Mutating a minibinder against a DinB family protein

The target is a DinB family protein from a Saprospiraceae bacterium.

Target sequence: MSIQSNLTITIQNRKAFKKILDSLSIEQINKIPQGFNNNIIWNAAHVLSIQQMLTYALGNLPFTLPKDQILEFNMGTRPQKEYVDEFIDQIKSQFFSTHDQLVQDISENKFETFNPFMTAIKVEVINIETAIAFNQYHEALHMGYMLNIRRFL

Starting binder: MKEVVKEFEKLVKGTKYETLFKFLLKESAEPKNGPYNMLINVAQFSDDEEDKELAKKLKKVMKKHGLDK

Modelled complex:
């Protein structure tokens, strides 16, 4: 699958994330339903954190998001607080700004070196091409989690 | 690679990087340098001088074990 095809699917999936956030109240976005360990906003922010890890962290480049935000929603975390509308709006905006910046950085050949990472499902990320392919999978997985959480809101 | 893991664990214990390192290792089916390099880069690109110092210490561990090539 080409870089362009993966990027096209990812931006459409991010548009779907924004639609989910737009469709819910602030109370619903923050709710951790019974039987769940996280909420809508955590999953939305988590895809941003992992995109940065798979591309910029493995690619030896500075993050394009605040490091504390990346850490707050990274692997093994849970929602730390009730997030306000300003933060939700920030996440919605970052869906597009981080994607656009990644597309630009790829077109400028900034990913000259890359650290291999073997994922839990035995797909090895070895360059920017494999990173964006795995990231597409990962963001789609969290879309599924958000849709499931939404059923209980 | 257990010795490298133990040294990293000691350095990140009690920091905000402890959880991240634990899950980087858990989410890698065959640990190579990926989890170590991810952690180092998260710390070194921080505005916090304490985090940058942590990154330097982590890089020294990599060099000690011949993993910095």
């Amino acid at each position: 699958m080409s870089i362009q095809s993966n990027l096209t699917i990812t931006i459409q999936n991010r548009k779907a994330f924004k639609k989910i956030l737009d469709s819910l109240s602030i109370e619903q976005i923050n709710k951790i339903p019974q039987g769940f360990n996280n909420n809508i906003i955590w999953n939305a922010a988590h895809v941003l954190s992992i995109q940065q890890m798979l591309t910029y962290a493995l690619g030896n480049l500075p993050f394009t998001l605040p490091k504390d935000q990346i850490l707050e929603f990274n692997m093994g975390t849970r929602p730390q607080k009730e997030y306000v509308d300003e933060f939700i709006d920030q996440i919605k905006s970052q869906f597009f700004s981080t994607h656009d910046q990644l597309v630009q950085d790829i077109s400028e050949n900034k990913f000259e070196t890359f650290n291999p990472f073997m994922t839990a499902i035995k797909v090895e990320v070895i360059n920017i091409e494999t990173a964006i392919a795995f990231n597409q999978y990962h963001e789609a997985l969290h879309m599924g989690y958000m849709l499931n959480i939404r059923r209980f809101l | 690679m257990k010795e490298v893991v133990k040294e990293f664990e000691k350095l990140v214990k009690g920091t905000k990087y402890e959880t991240l390192f634990k899950f980087l290792l858990k989410e890698s089916a065959e640990p190579k340098n990926g989890p170590y390099n991810m952690l180092i880069n998260v710390a070194q690109f921080s505005d916090d001088e304490e985090d940058k110092e942590l990154a330097k210490k982590l890089k020294k561990v990599m060099k000690k074990h011949g993993l910095d090539k």

Nothing here comes from a binding experiment; every structure and outcome is a prediction.

The first design changes the binder's S to N at position 28 and M to F at position 38. It ranks far worse than the start. S28 hydrogen bonds to the backbone of target M118, and M38 lies against the target's hydrophobic M53, L58 and F117. A rigid ring may fit poorly there, but the variant has no reliable pose to show it.

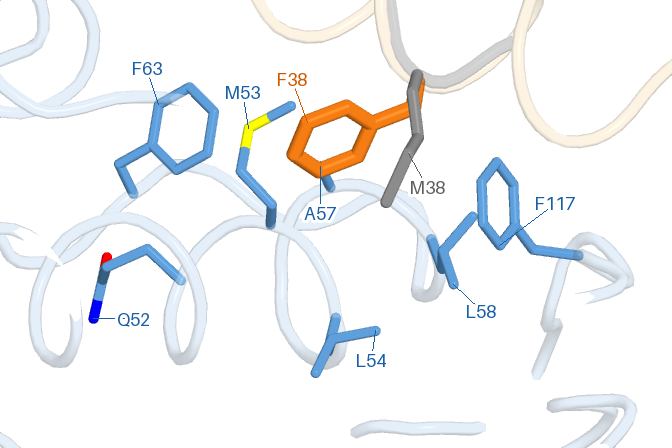
M to F at position 38, overlaid on the earlier pose near target M53, L58 and F117, with the old side chain gray, the new orange and the target blue. Only one of the repeated predictions is pictured each time, with dashes for its possible hydrogen bonds; only those that persist from model to model count as bonds in the text.

With G to E at position 34 and V to W at position 42, the design is expected to be a much weaker binder. G34 makes a backbone hydrogen bond with target P116, while V42 sits among target M53, F63, K67 and L71. Both mutations add bulk, so crowding is plausible, though the new complex cannot be modelled with confidence.

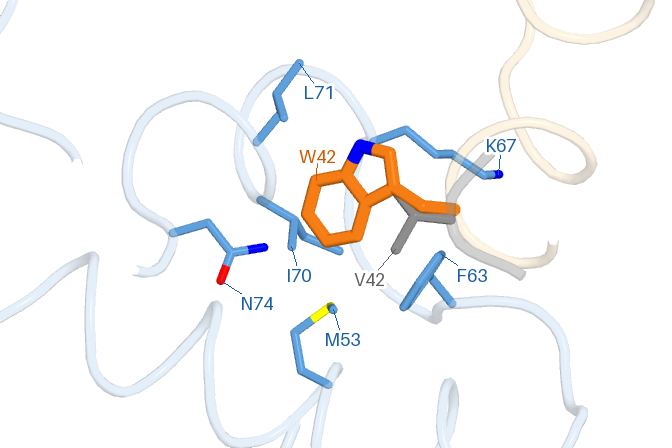
V to W at position 42, with target M53, F63, K67 and L71.

Next come N to T at position 37 and N to W at position 41, which together rank far worse. N37 hydrogen bonds to target N115, and N41 to target N60 and the A57 backbone. Tryptophan is unlikely to reproduce the bonds of a small amide, but the placement is again too uncertain to interpret.

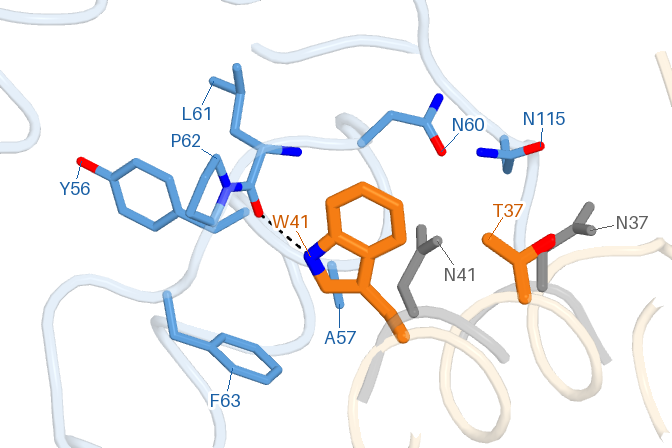
N to T at position 37 and N to W at position 41, with target A57, N60 and N115.

Changing N to V at position 33 and P to N at position 35 gives a design that ranks better and becomes the current lead. Position 33, previously without a steady partner, now touches target P116. N35 keeps the contact with target F117 and hydrogen bonds to the M118 backbone, which proline cannot do. Binder K32 also settles against target residues 116 to 118, so a closer fit along this edge may outweigh the contacts binder L20 and E27 lose.

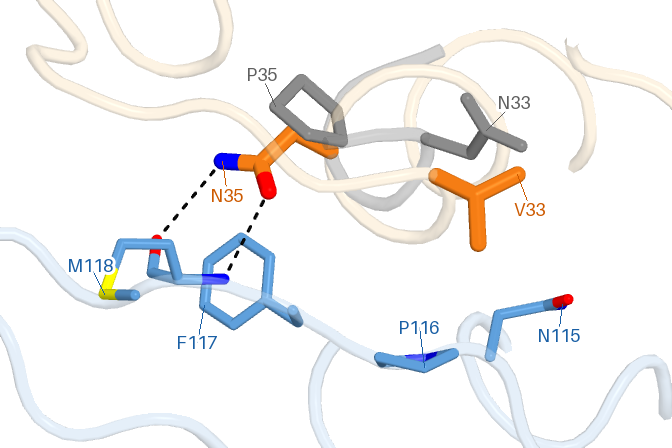
N to V at position 33 and P to N at position 35, with target P116, F117 and M118.

On that background, S to Y at position 46 is expected to make a weaker binder. Serine rests against target K67; tyrosine also reaches target F63 and hydrogen bonds to the K67 backbone. These extra contacts do not explain the setback.

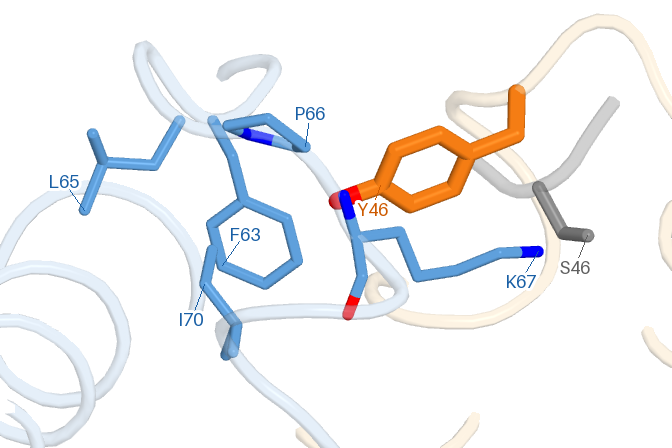
S to Y at position 46, with target F63 and K67.

F to N at position 23 ranks better and joins the current lead. Asparagine still touches target M75 and G76, as the ring did, and adds a hydrogen bond to the M75 backbone. Binder E27 also regains its contacts with target M75 and A120. The loop's backbone probably suits a small polar partner.

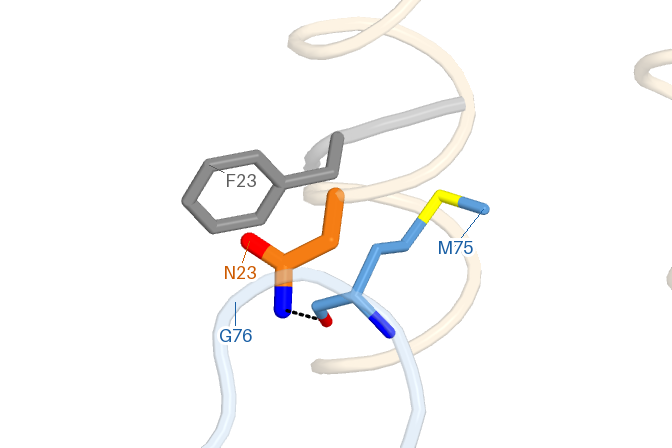
F to N at position 23, with target M75 and G76.

The next design combines L to I at position 24 with E to N at position 27. It is expected to be a stronger binder, and both mutations are kept. Both positions still touch target M75, and position 27 retains its backbone bond with target A120. The gains lie elsewhere: binder A29 pairs with the backbone of target M118, and binder M38 reaches M75, suggesting a small improvement in seating.

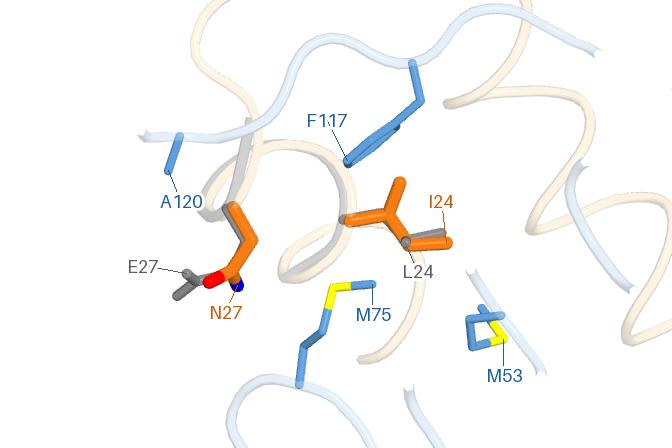
L to I at position 24 and E to N at position 27, with target M75 and A120.

Against this current lead, A to V at position 29 with V to A at position 42 ranks worse. A29 makes backbone bonds with target M118 and T119 and touches A120; valine trades all this for contact with target K122. A42 keeps only target F63, giving up M53, K67 and L71. Either the lost pairing or the thinner packing could be responsible.

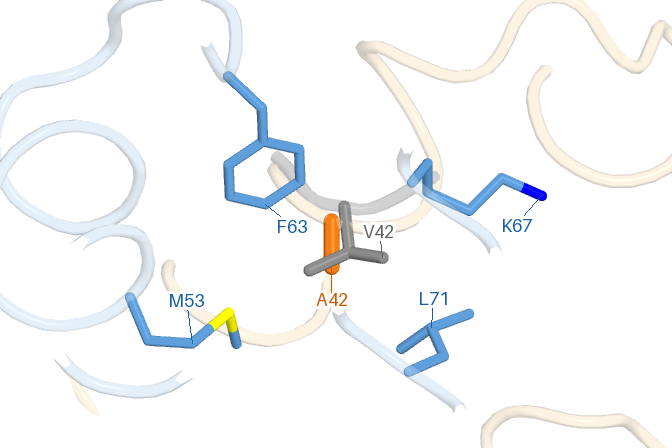
V to A at position 42, with target M53, F63, K67 and L71.

Pairing A to V at position 29 with N to L at position 41 gives what is expected to be a much weaker binder. V29 again loses its backbone bonds. L41 touches target F63, but its hydrocarbon side chain cannot replace the hydrogen bonds to target A57 and N60, which plausibly adds to the cost.

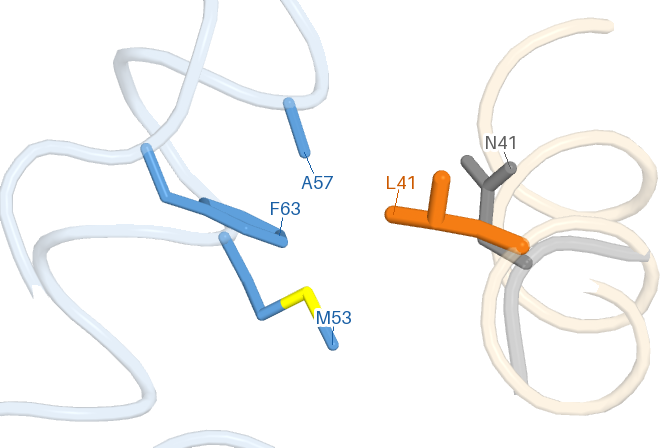
N to L at position 41, with the old binder overlaid on the new pose near target A57 and F63.

A design carrying N to E at position 23 and F to L at position 45 ranks far worse. Glutamate stays beside target M75 but lacks the amide donor to bond with its backbone. F45 covers target N60, L61 and P62, whereas the smaller leucine meets P62 and F63. Binder A29 also loses its bond to target M118, so the disturbance seems to spread.

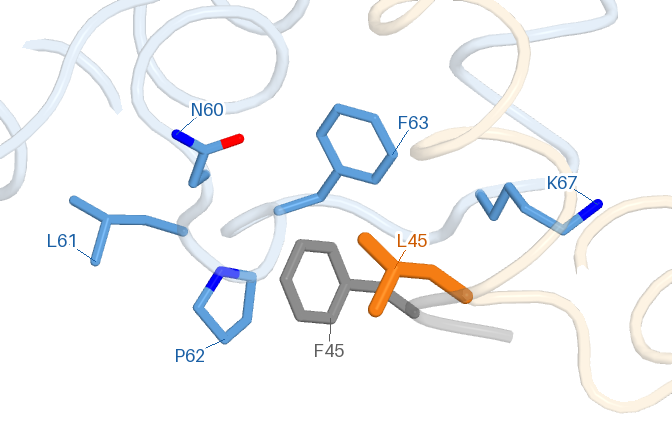
F to L at position 45, with target N60, L61, P62 and F63.

Y to F at position 17 and F to Y at position 45 yield a design expected to be a weaker binder. Without its hydroxyl, position 17 swaps a hydrogen bond to target K67 for contact with L71. Y45 gains a bond to the backbone of target N60, but binder N27 leaves target M75 and A120. The new bond apparently does not compensate.

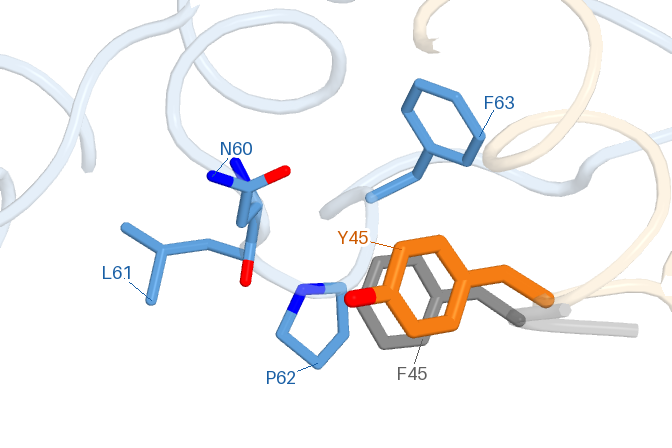
F to Y at position 45, with target N60, L61, P62 and F63.

M to I at position 38, on its own, ranks worse. Methionine spans target M53, L58, M75 and F117, while isoleucine reaches only L58 and F117. This hydrophobic patch seems to need a long, flexible side chain.

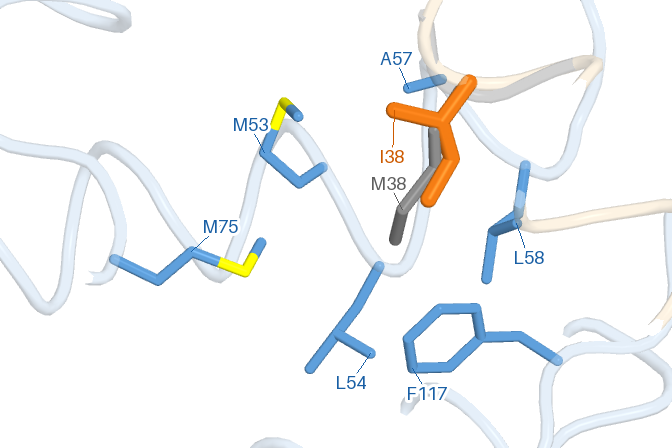
M to I at position 38, with target M53, L58, M75 and F117.

With M to V at position 38 and N to I at position 41, a much weaker binder is expected. Valine touches target M53 and L58 but misses M75 and F117. I41 rests on target A57 without either of asparagine's hydrogen bonds. Hydrophobic reach and polar anchoring are lost together, and both may matter.

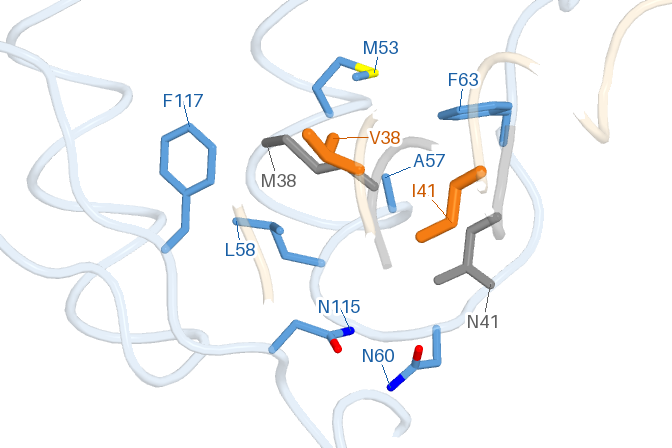
M to V at position 38 and N to I at position 41, with target M53, A57, L58 and N60.

K to S at position 32 plus N to F at position 37 ranks about the same, leaving the current lead in place. Serine gives up lysine's packing and its salt bridge to target E124, but hydrogen bonds to the backbone of target P116 and M118. F37 touches target N115 without the former hydrogen bond. Gains and losses may roughly cancel.

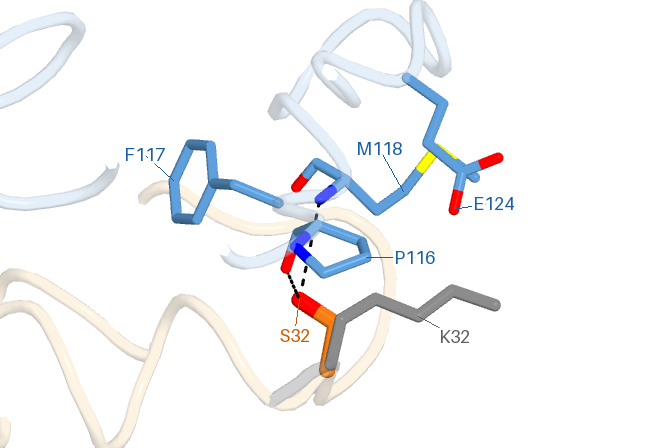
K to S at position 32, with target P116, M118 and E124.

Introducing N to W at position 35 and F to I at position 45 produces a design that ranks far worse. One mutation adds bulk beside target F117; the other removes the ring covering target N60 to P62. With no trustworthy pose, the cause stays open.

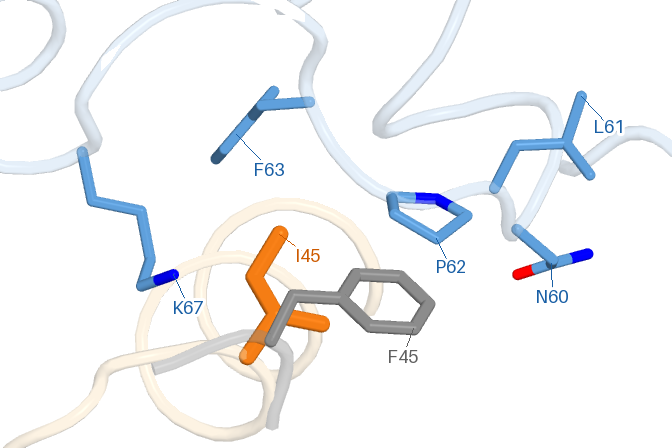
F to I at position 45, with target N60, L61 and P62.

The combination of K to N at position 32 and F to Y at position 45 is expected to be a much weaker binder. N32 only grazes target residues 116 to 118, with neither lysine's salt bridge nor serine's backbone bonds, and binder A29 and E30 lose packing nearby. Y45 again bonds to the backbone of target N60. Loosening of the binder's loop is a plausible cause, though tyrosine may contribute.

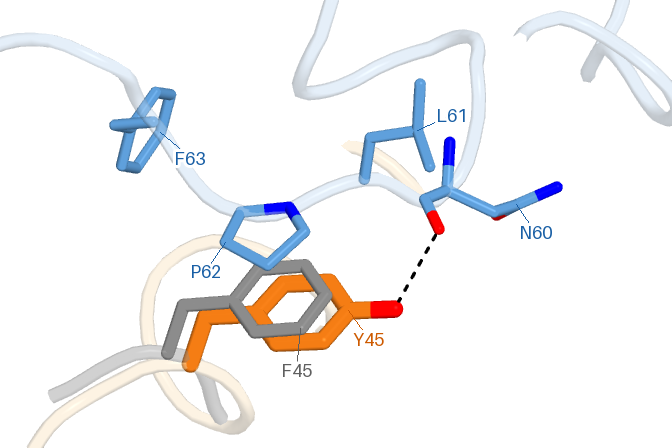
F to Y at position 45, with target N60, L61 and P62.

N to A at position 37 with V to L at position 42 ranks better and becomes the current lead. Alanine touches target N115 without a hydrogen bond. Leucine keeps target M53 and F63 but leaves K67 and L71, and binder Y17 picks up L71. Leucine may fill the site better, and both residues favor the helix they sit in, but the contacts alone do not explain the gain.

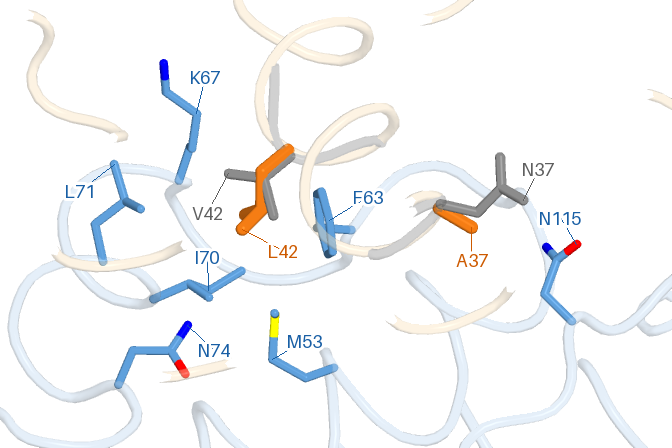
N to A at position 37 and V to L at position 42, with target M53, F63 and N115.

This is the best design overall, ranking far better than the start with a confidently predicted interface. It carries N23, I24, N27, V33, N35, A37 and L42.

Final binder: MKEVVKEFEKLVKGTKYETLFKNILKNSAEPKVGNYAMLINLAQFSDDEEDKELAKKLKKVMKKHGLDK

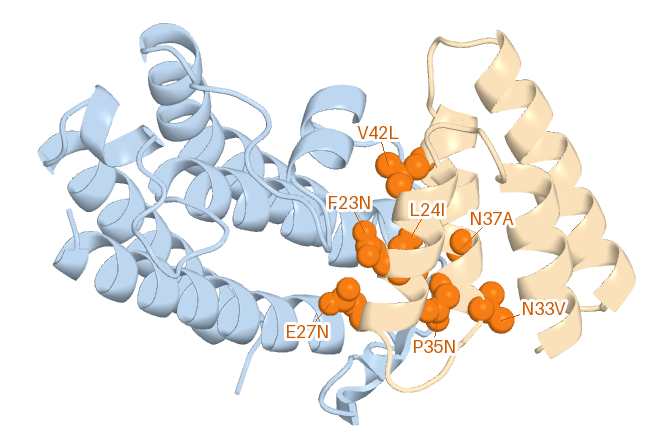
The final complex, target pale blue and binder pale orange, with mutated side chains as orange spheres.

The predictions favor a binder whose third helix offers a long, flexible methionine at 38 to target M53, L58, M75 and F117, a medium aliphatic residue at 42 to M53 and F63, and phenylalanine at 45 to the target's N60 loop. Asparagine suits binder position 41, bonding to target A57 and N60, and position 23, bonding to the M75 backbone. Binder residues 27 to 35 should follow the target's 116 to 120 edge closely, with alanine at 29 preserving backbone pairing and position 32 gripping through lysine or perhaps serine. Position 37 appears tolerant.

The predictions argue against tyrosine at 46 and isoleucine at 38, each tested alone. From paired mutations, and so less firmly, they also argue against hydrophobic residues at 41, valine at 29, very large or very small residues at 42, and replacing the phenylalanine at 45.